User: The target is a bacterial DUF4440 domain-containing protein.

Target sequence: MTRVTVAALSLVLGTALLAHAQESGLESTIARFAASWNRGDAGTIASFVASAGVSLELDDGPAGPLGSRQAAAALRRMFEGHETVSVRPGTVRIVGGAPQRAYGQLDWRVRARGTTVTERRTVFIALVREPAGWRITHIRLLR

Starting nanobody, numbered sequentially along the chain: QVQLVESGGGLVQPGRSLRLSCAASGYIDELYVMAWYRQAPGKQRELVASIFGSWFRFYADSVKGRFTISRDNGKNTVYLQMNSLKPEDTAVYYCNVDSRDYWGQGTQVTVSS

Backbone model:
Amino acid sequence: MTRVTVAALSLVLGTALLAHAQESGLESTIARFAASWNRGDAGTIASFVASAGVSLELDDGPAGPLGSRQAAAALRRMFEGHETVSVRPGTVRIVGGAPQRAYGQLDWRVRARGTTVTERRTVFIALVREPAGWRITHIRLLR
Amino acid sequence: QVQLVESGGGLVQPGRSLRLSCAASGYIDELYVMAWYRQAPGKQRELVASIFGSWFRFYADSVKGRFTISRDNGKNTVYLQMNSLKPEDTAVYYCNVDSRDYWGQGTQVTVSS
Repeated sequence: MTRVTVAALSLVLGTALLAHAQESGLESTIARFAASWNRGDAGTIASFVASAGVSLELDDGPAGPLGSRQAAAALRRMFEGHETVSVRPGTVRIVGGAPQRAYGQLDWRVRARGTTVTERRTVFIALVREPAGWRITHIRLLR
Repeated sequence: QVQLVESGGGLVQPGRSLRLSCAASGYIDELYVMAWYRQAPGKQRELVASIFGSWFRFYADSVKGRFTISRDNGKNTVYLQMNSLKPEDTAVYYCNVDSRDYWGQGTQVTVSS
């Protein structure tokens, strides 16, 4: 008599797949955000903004919470003076909560236009889990 | 390997305060998140508060306005000031660095009449 074993295995696999999907969703979101930052694509970056808006702390000071349109405008202004050399996603951390929250970072190598001097900046990101996926609540440029 | 030591727990009456400390044995990068979690008997461990750097803080709704997380990067220490304690705050409190499997032993907080 052999059966019940298959049902138990299926349940375990289902639980593991859900946990993996949540982690992949965060990593995928950070990767897409990093790619958009690398292109200076303020519009696509703004599509990750949380429903309650995003707080920005860019070199021109704090702003927010902003909706997508205002966030895109602020990011576009920031990108106009910079030439991105590379962007790499750093580690991301789910810290929990209800709704779930996470922190992420990008390693941004960037050059002022007209120079060969490359700077290294850290882009801090805070995220919240919404029904549609991970969304960004905070972006801060660090030194 | 970073070791974490929690301290400052105890038995207190409702409405009183406690200050928890978490000391790390090694250097903690300023870009790491540090956090306090708690676990009551028979319940899952839950996030209480987190801090990134010395400036970005998050609190669970159940403790917002009563608890304050802070960090002293010079001493690799994170604190949890717990005011207006309630029986519902009774739990073992754990600190964690960078969301890793680096857990201390925890410190018991009991709020009882």

All structures and effects on binding are computed, not measured, and reflect how a structure prediction model rates the interface.

The binder's R100 sits near the target's R93, another positive charge. What does R100K do?

Expert: It comes out behind the starting design in the prediction. The binder has no reliable placement, so its new contacts are unknown. Lysine keeps the positive charge, and it is unclear why it fares worse than arginine.

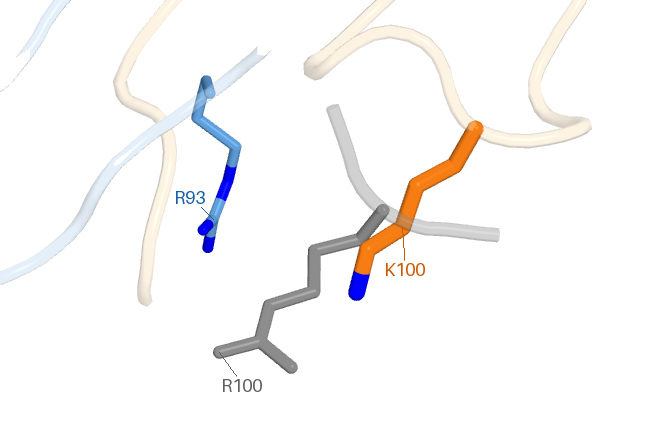
R100K beside target R93, with the old side chain gray, the new one orange and target residues blue. The close-ups each come from a single predicted structure, whose polar contacts are dashed; some don't hold up in repeat predictions, and the text doesn't count them.

User: The binder's F52, in CDR2, rests against target Y103 and F124. What about F52G?

Expert: This design falls far behind the start, with no dependable pose. Glycine has no side chain, so it probably leaves two aromatic residues on the target's strands uncovered.

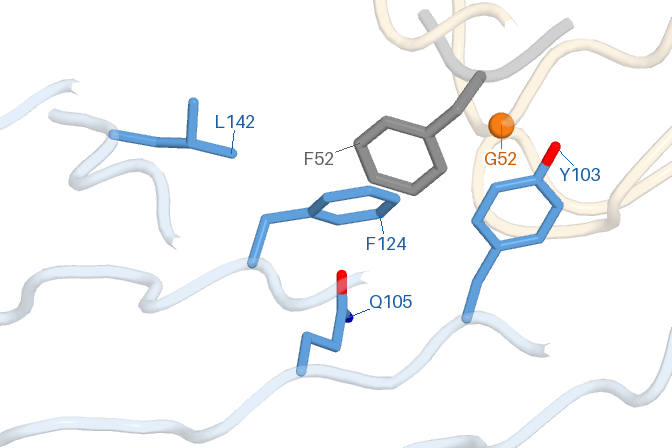
F52G with target Y103, Q105, F124 and L142.

User: Binder F56 shares those two partners with F52 and also reaches target A126 and H138. How does F52S+F56M fare?

Expert: The prediction puts it far behind and cannot settle on a pose. A small polar serine and a flexible methionine likely make poor substitutes for two flat rings, though their effects cannot be separated.

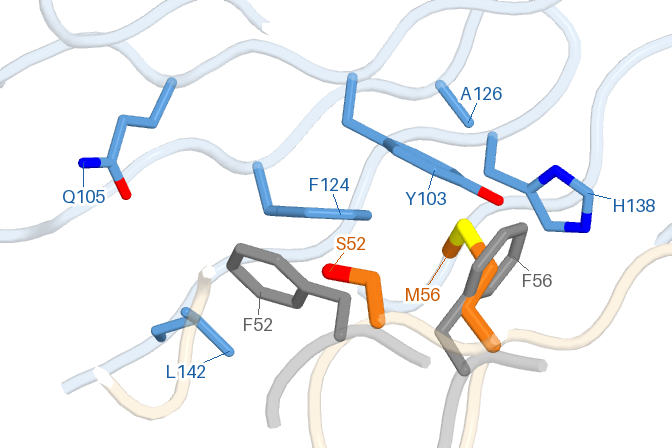
F52S+F56M with target Y103, F124, A126 and H138.

User: And F52Q+F56G, replacing the same two rings over target Y103 and F124?

Expert: It also lands far behind, without a trustworthy placement. A polar amide and a missing side chain presumably cover little of that hydrophobic patch.

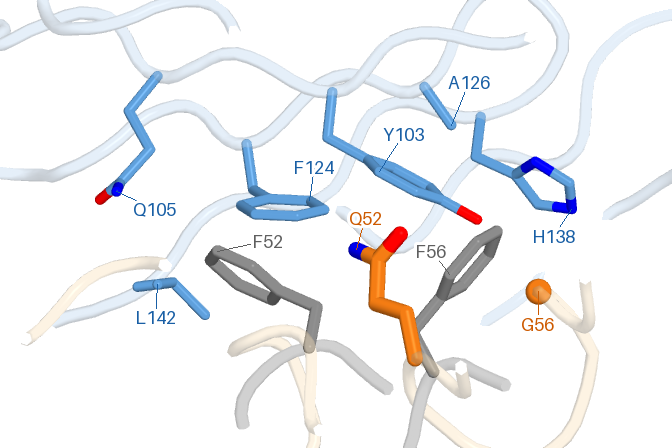
F52Q+F56G with target Y103, F124, A126 and H138.

User: Binder L31 grazes target Q105, T122 and L142. Binder D98 lies against target R93, forming a salt bridge and a backbone hydrogen bond. What happens with L31W+D98N?

Expert: It comes out far behind, so the start remains the current lead. The pose is uncertain. Neutral asparagine cannot keep the salt bridge, and tryptophan may crowd the interface's edge; either could be responsible.

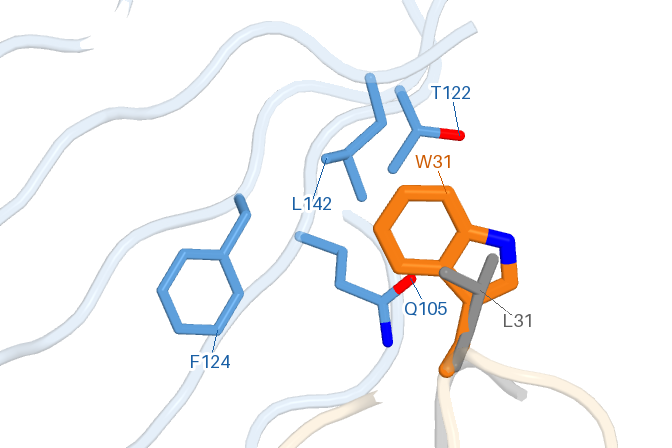
L31W laid onto the earlier design's pose, with target Q105, T122, F124 and L142.

User: The binder's framework residue F58 leans on target R101. What does F58N do?

Expert: It comes out ahead in the prediction and becomes the current lead, so N58 carries forward. Asparagine still contacts target R101 and adds a hydrogen bond to it. An amide oxygen likely suits this arginine better than the ring does.

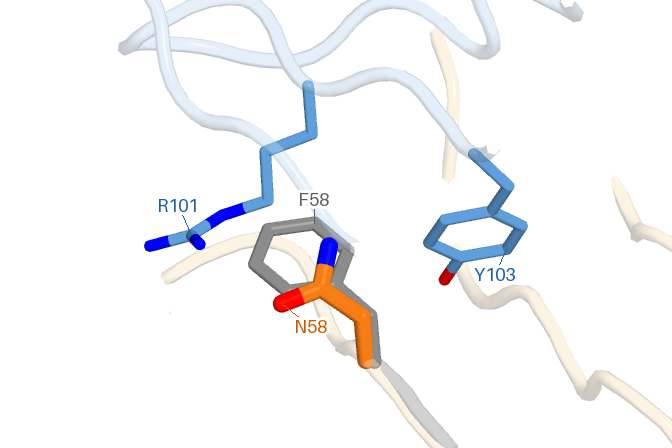
F58N with target R101 and Y103.

User: Binder S99, in CDR3, touches target R93 and hydrogen-bonds to the backbone of target I94, while binder F52 covers the aromatic pair. What about F52L+S99Q?

Expert: That design trails the current lead by a wide margin, and no convincing pose emerges. Leucine may fit the aromatic patch poorly, and glutamine may be too long for serine's hydrogen bond, but this design isolates neither.

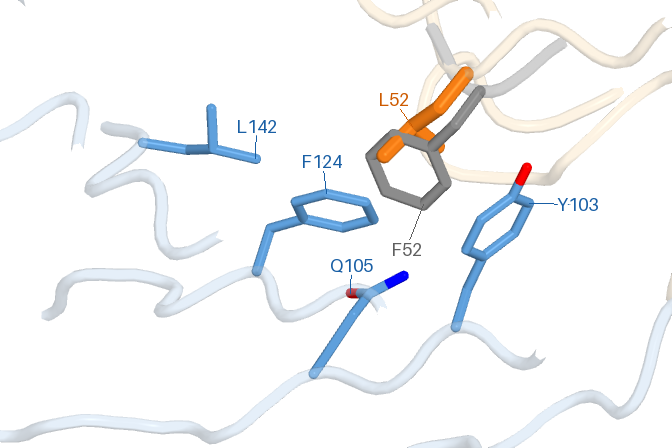
F52L with target Y103, Q105, F124 and L142.

User: What about F56L alone, where the binder's ring meets target Y103, F124, A126 and H138?

Expert: The prediction places it far behind. Leucine loses target A126 while keeping the others. Elsewhere, binder S50 stops packing against target Y103, and target R93 loses its packing with binder S99 and its backbone hydrogen bond with binder D98. The ring's reach seems to help seat the whole binder.

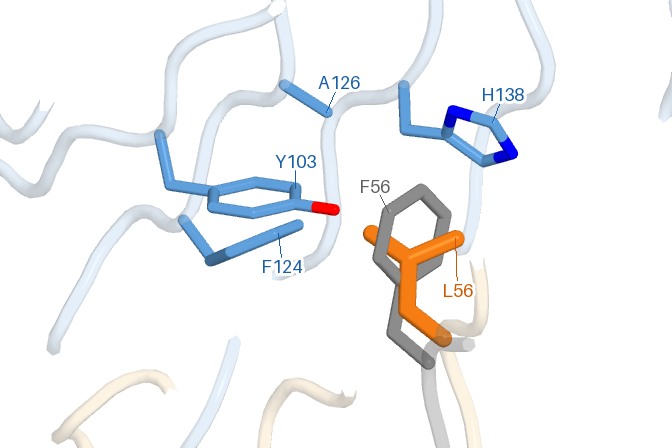
F56L with target Y103, F124, A126 and H138.

User: F52Y adds a hydroxyl to the ring lying on target Y103 and F124. How does it do?

Expert: It comes out behind the current lead. Tyrosine keeps both contacts and also touches and hydrogen-bonds to target Q105, but the pose shifts. Binder Y37 moves its hydrogen bond from the backbone of target V95 to that of G96. Binder S50 loses its packing against target Y103, and binder D98 its backbone bond to target R93. Here the rearrangement may cost more than the new bond gains.

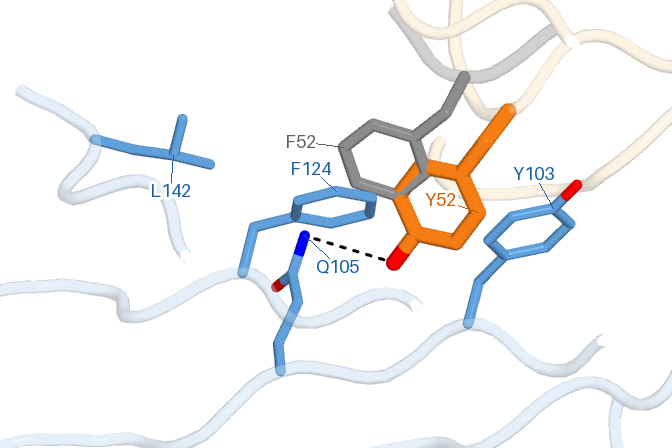
F52Y with target Y103, Q105, F124 and L142.

User: And F52Q by itself, at that same contact with target Y103 and F124?

Expert: It drops far behind, and the binder cannot be placed with confidence. Glutamine can form hydrogen bonds, but probably lacks the broad nonpolar face this patch needs.

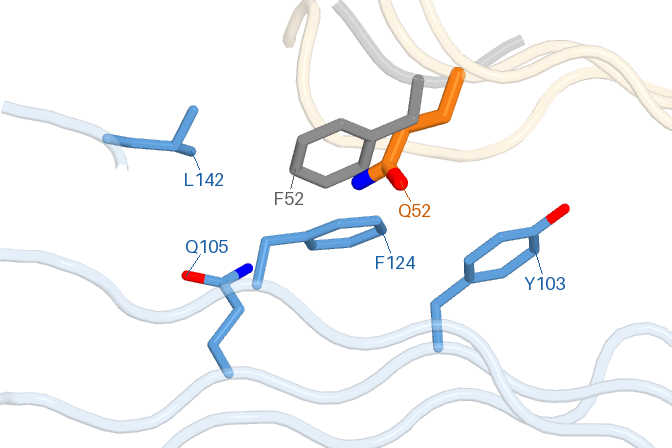
F52Q with target Y103, Q105, F124 and L142.

User: L31F+F52Q pairs that mutation with one at the binder leucine skimming target Q105, T122 and L142. What is the result?

Expert: Again it is far behind, with the pose unresolved. A ring at binder position 31 apparently cannot make up for losing the one at 52.

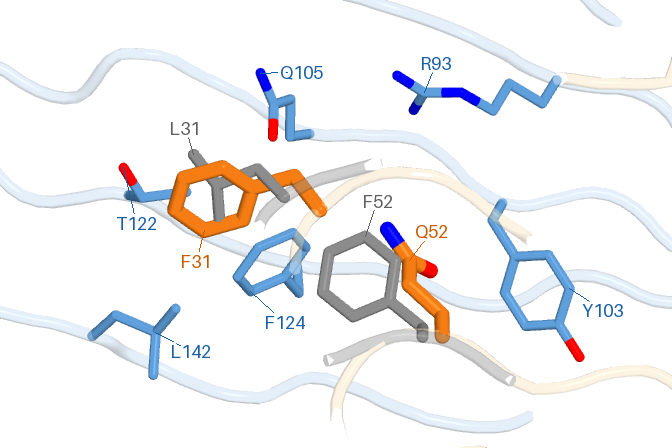
L31F+F52Q with target Y103, Q105, T122, F124 and L142.

User: What does F52L do alone, swapping the ring on target Y103 and F124 for another hydrophobic group?

Expert: The prediction leaves it far behind, with no reliable pose. Hydrophobicity alone seems insufficient, as branched leucine probably cannot match a flat ring against these aromatic partners.

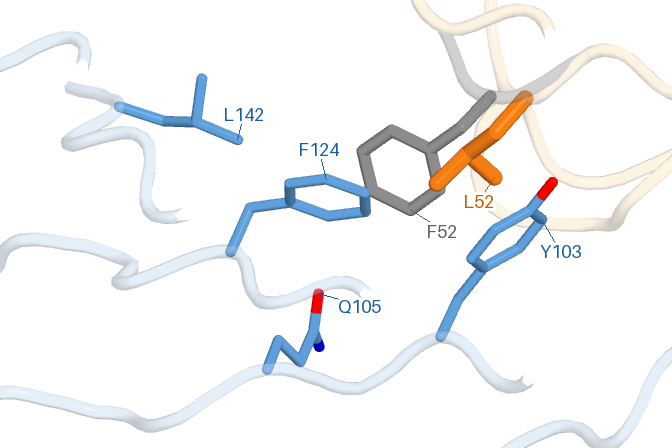
F52L with target Y103, Q105, F124 and L142.

User: And L31I+F52L, which also alters the light contact with target Q105, T122 and L142?

Expert: It too finishes far behind, so the F58N design remains the current lead. There is no dependable pose to inspect, but F52L alone does similar damage, making the missing ring a likely explanation.

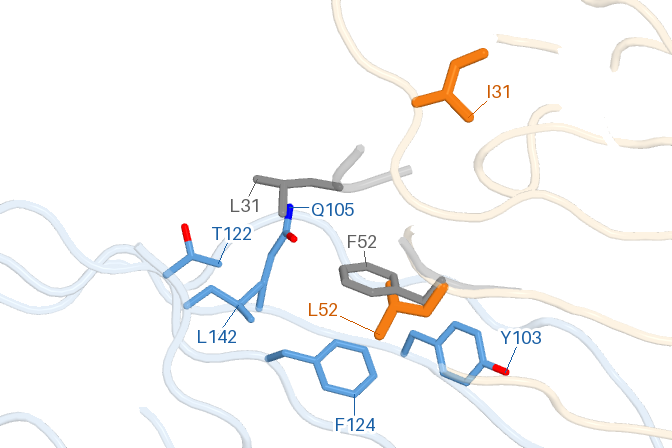
L31I+F52L laid onto the earlier design's pose, with target Y103, Q105, T122, F124 and L142.

User: Binder Y32, in CDR1, makes no consistent contact with the target. What about Y32M?

Expert: This one moves ahead in the prediction, and the current lead now carries Y32M+F58N. Methionine only brushes target R93, which gains a backbone hydrogen bond from binder L31 and loses the one from binder D98. The benefit may come from how CDR1 settles, since the direct contact explains little.

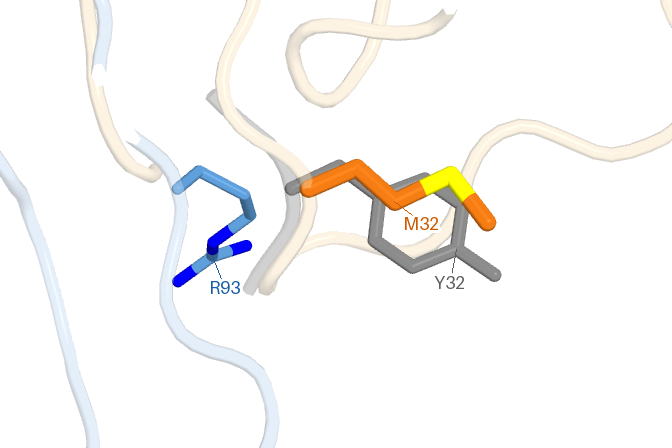
Y32M with target R93.

User: Binder F56 spans target Y103, F124, A126 and H138, and binder S99 meets target R93 and the I94 backbone. How does F56L+S99G compare?

Expert: It comes out far behind the current lead. Leucine again misses target A126, and glycine makes no lasting contact. Binder N58 gains a hydrogen bond to target Y103, but binder S50 and W55 lose their packing against target Y103 and L142, respectively. F56L is costly alone in the earlier design, so the share due to S99G is unclear.

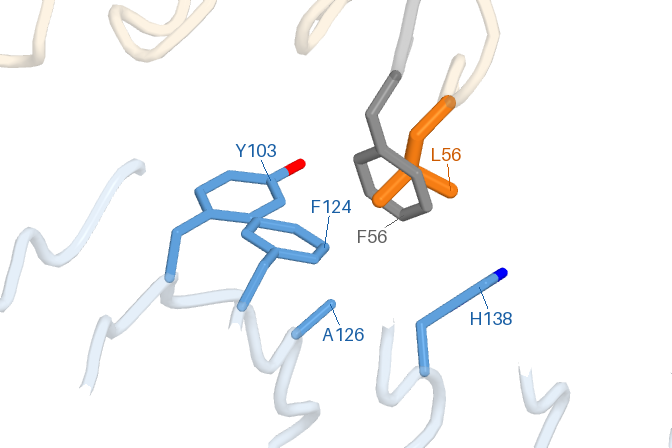
F56L with target Y103, F124, A126 and H138.

User: Binder L31 now touches target Q105 and makes that backbone bond to target R93, while binder F52 still covers target Y103 and F124. What does L31I+F52Y do?

Expert: It comes out ahead, and both mutations join the current lead. Binder I31 has no steady contact, while Y52 keeps the aromatic partners and adds packing and a hydrogen bond with target Q105. Binder M32 now reaches target T91 and Q105, and binder S50 reaches target V95. Since F52Y falls behind alongside binder L31 and Y32, the altered CDR1 may be what accommodates the hydroxyl, though neither new mutation can take sole credit.

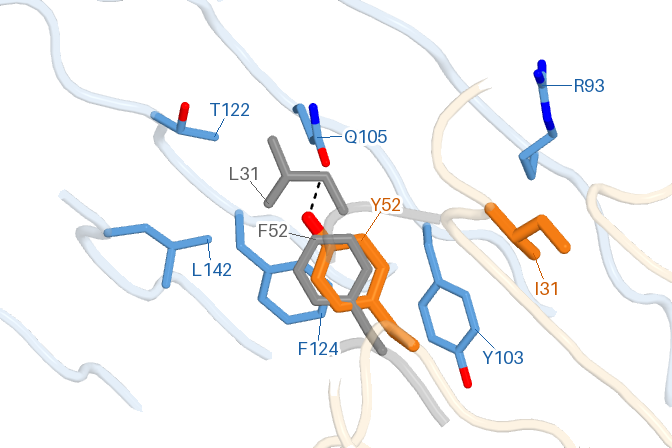
L31I+F52Y with target R93, Y103, Q105 and F124.

User: Binder S50 contacts target V95 and Y103, hydrogen-bonding to the latter. Binder Y52 covers the aromatic pair and bonds to target Q105. What about S50Y+Y52F?

Expert: The prediction puts it far behind, and the current lead stands. Binder Y50 touches only target V95, while binder F52 keeps its packing but loses the hydrogen bond. Binder M32 loses target T91 and Q105, and binder V33 loses target R93. Target R101 gains a salt bridge with binder D61, but also the nearby positive charge of binder K64. A bulky residue at 50 may disturb the fit, although the lost hydroxyl could contribute too.

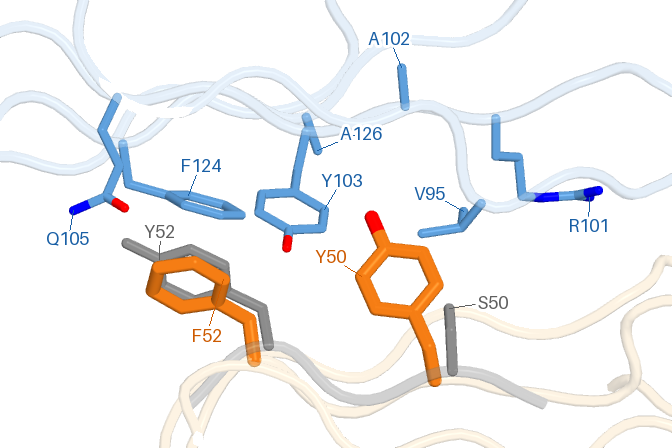
S50Y+Y52F with target V95, R101, Y103, Q105 and F124.

User: Which design is best overall?

Expert: L31I+Y32M+F52Y+F58N, which comes out far ahead of the start and has a confidently predicted interface.

Its sequence: QVQLVESGGGLVQPGRSLRLSCAASGYIDEIMVMAWYRQAPGKQRELVASIYGSWFRNYADSVKGRFTISRDNGKNTVYLQMNSLKPEDTAVYYCNVDSRDYWGQGTQVTVSS

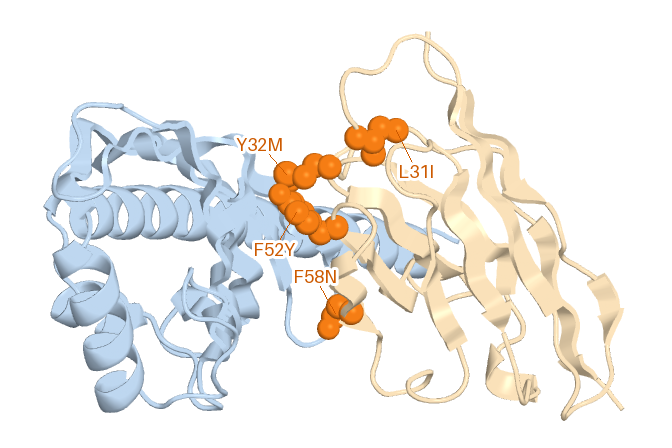
The whole final complex, with the target pale blue, the binder pale orange and side chains that differ from the start as orange spheres.

User: What does this target want from a binder?

Expert: The predictions favor aromatic CDR2 side chains over target Y103 and F124. Binder position 52 needs a ring, with tyrosine bonding to target Q105 favored in the company of binder I31 and M32. Binder F56 extends the cover to target A126 and H138, and W55, which is never varied, lies against target F124, R140 and L142.

Around that core, they favor asparagine at binder 58 for target R101, and methionine at 32 near target T91, R93 and Q105. The best design also keeps binder D98 paired with target R93, small S50 bonded to target Y103, and binder Y37 and S99 bonded to the target's backbone, though none of these is tested alone.

The predictions argue against non-aromatic residues at binder 52 or 56 and lysine at 100. Bulk at 50, a large ring at 31, and replacements for D98 or S99 also look risky, but that evidence comes only from combined mutations.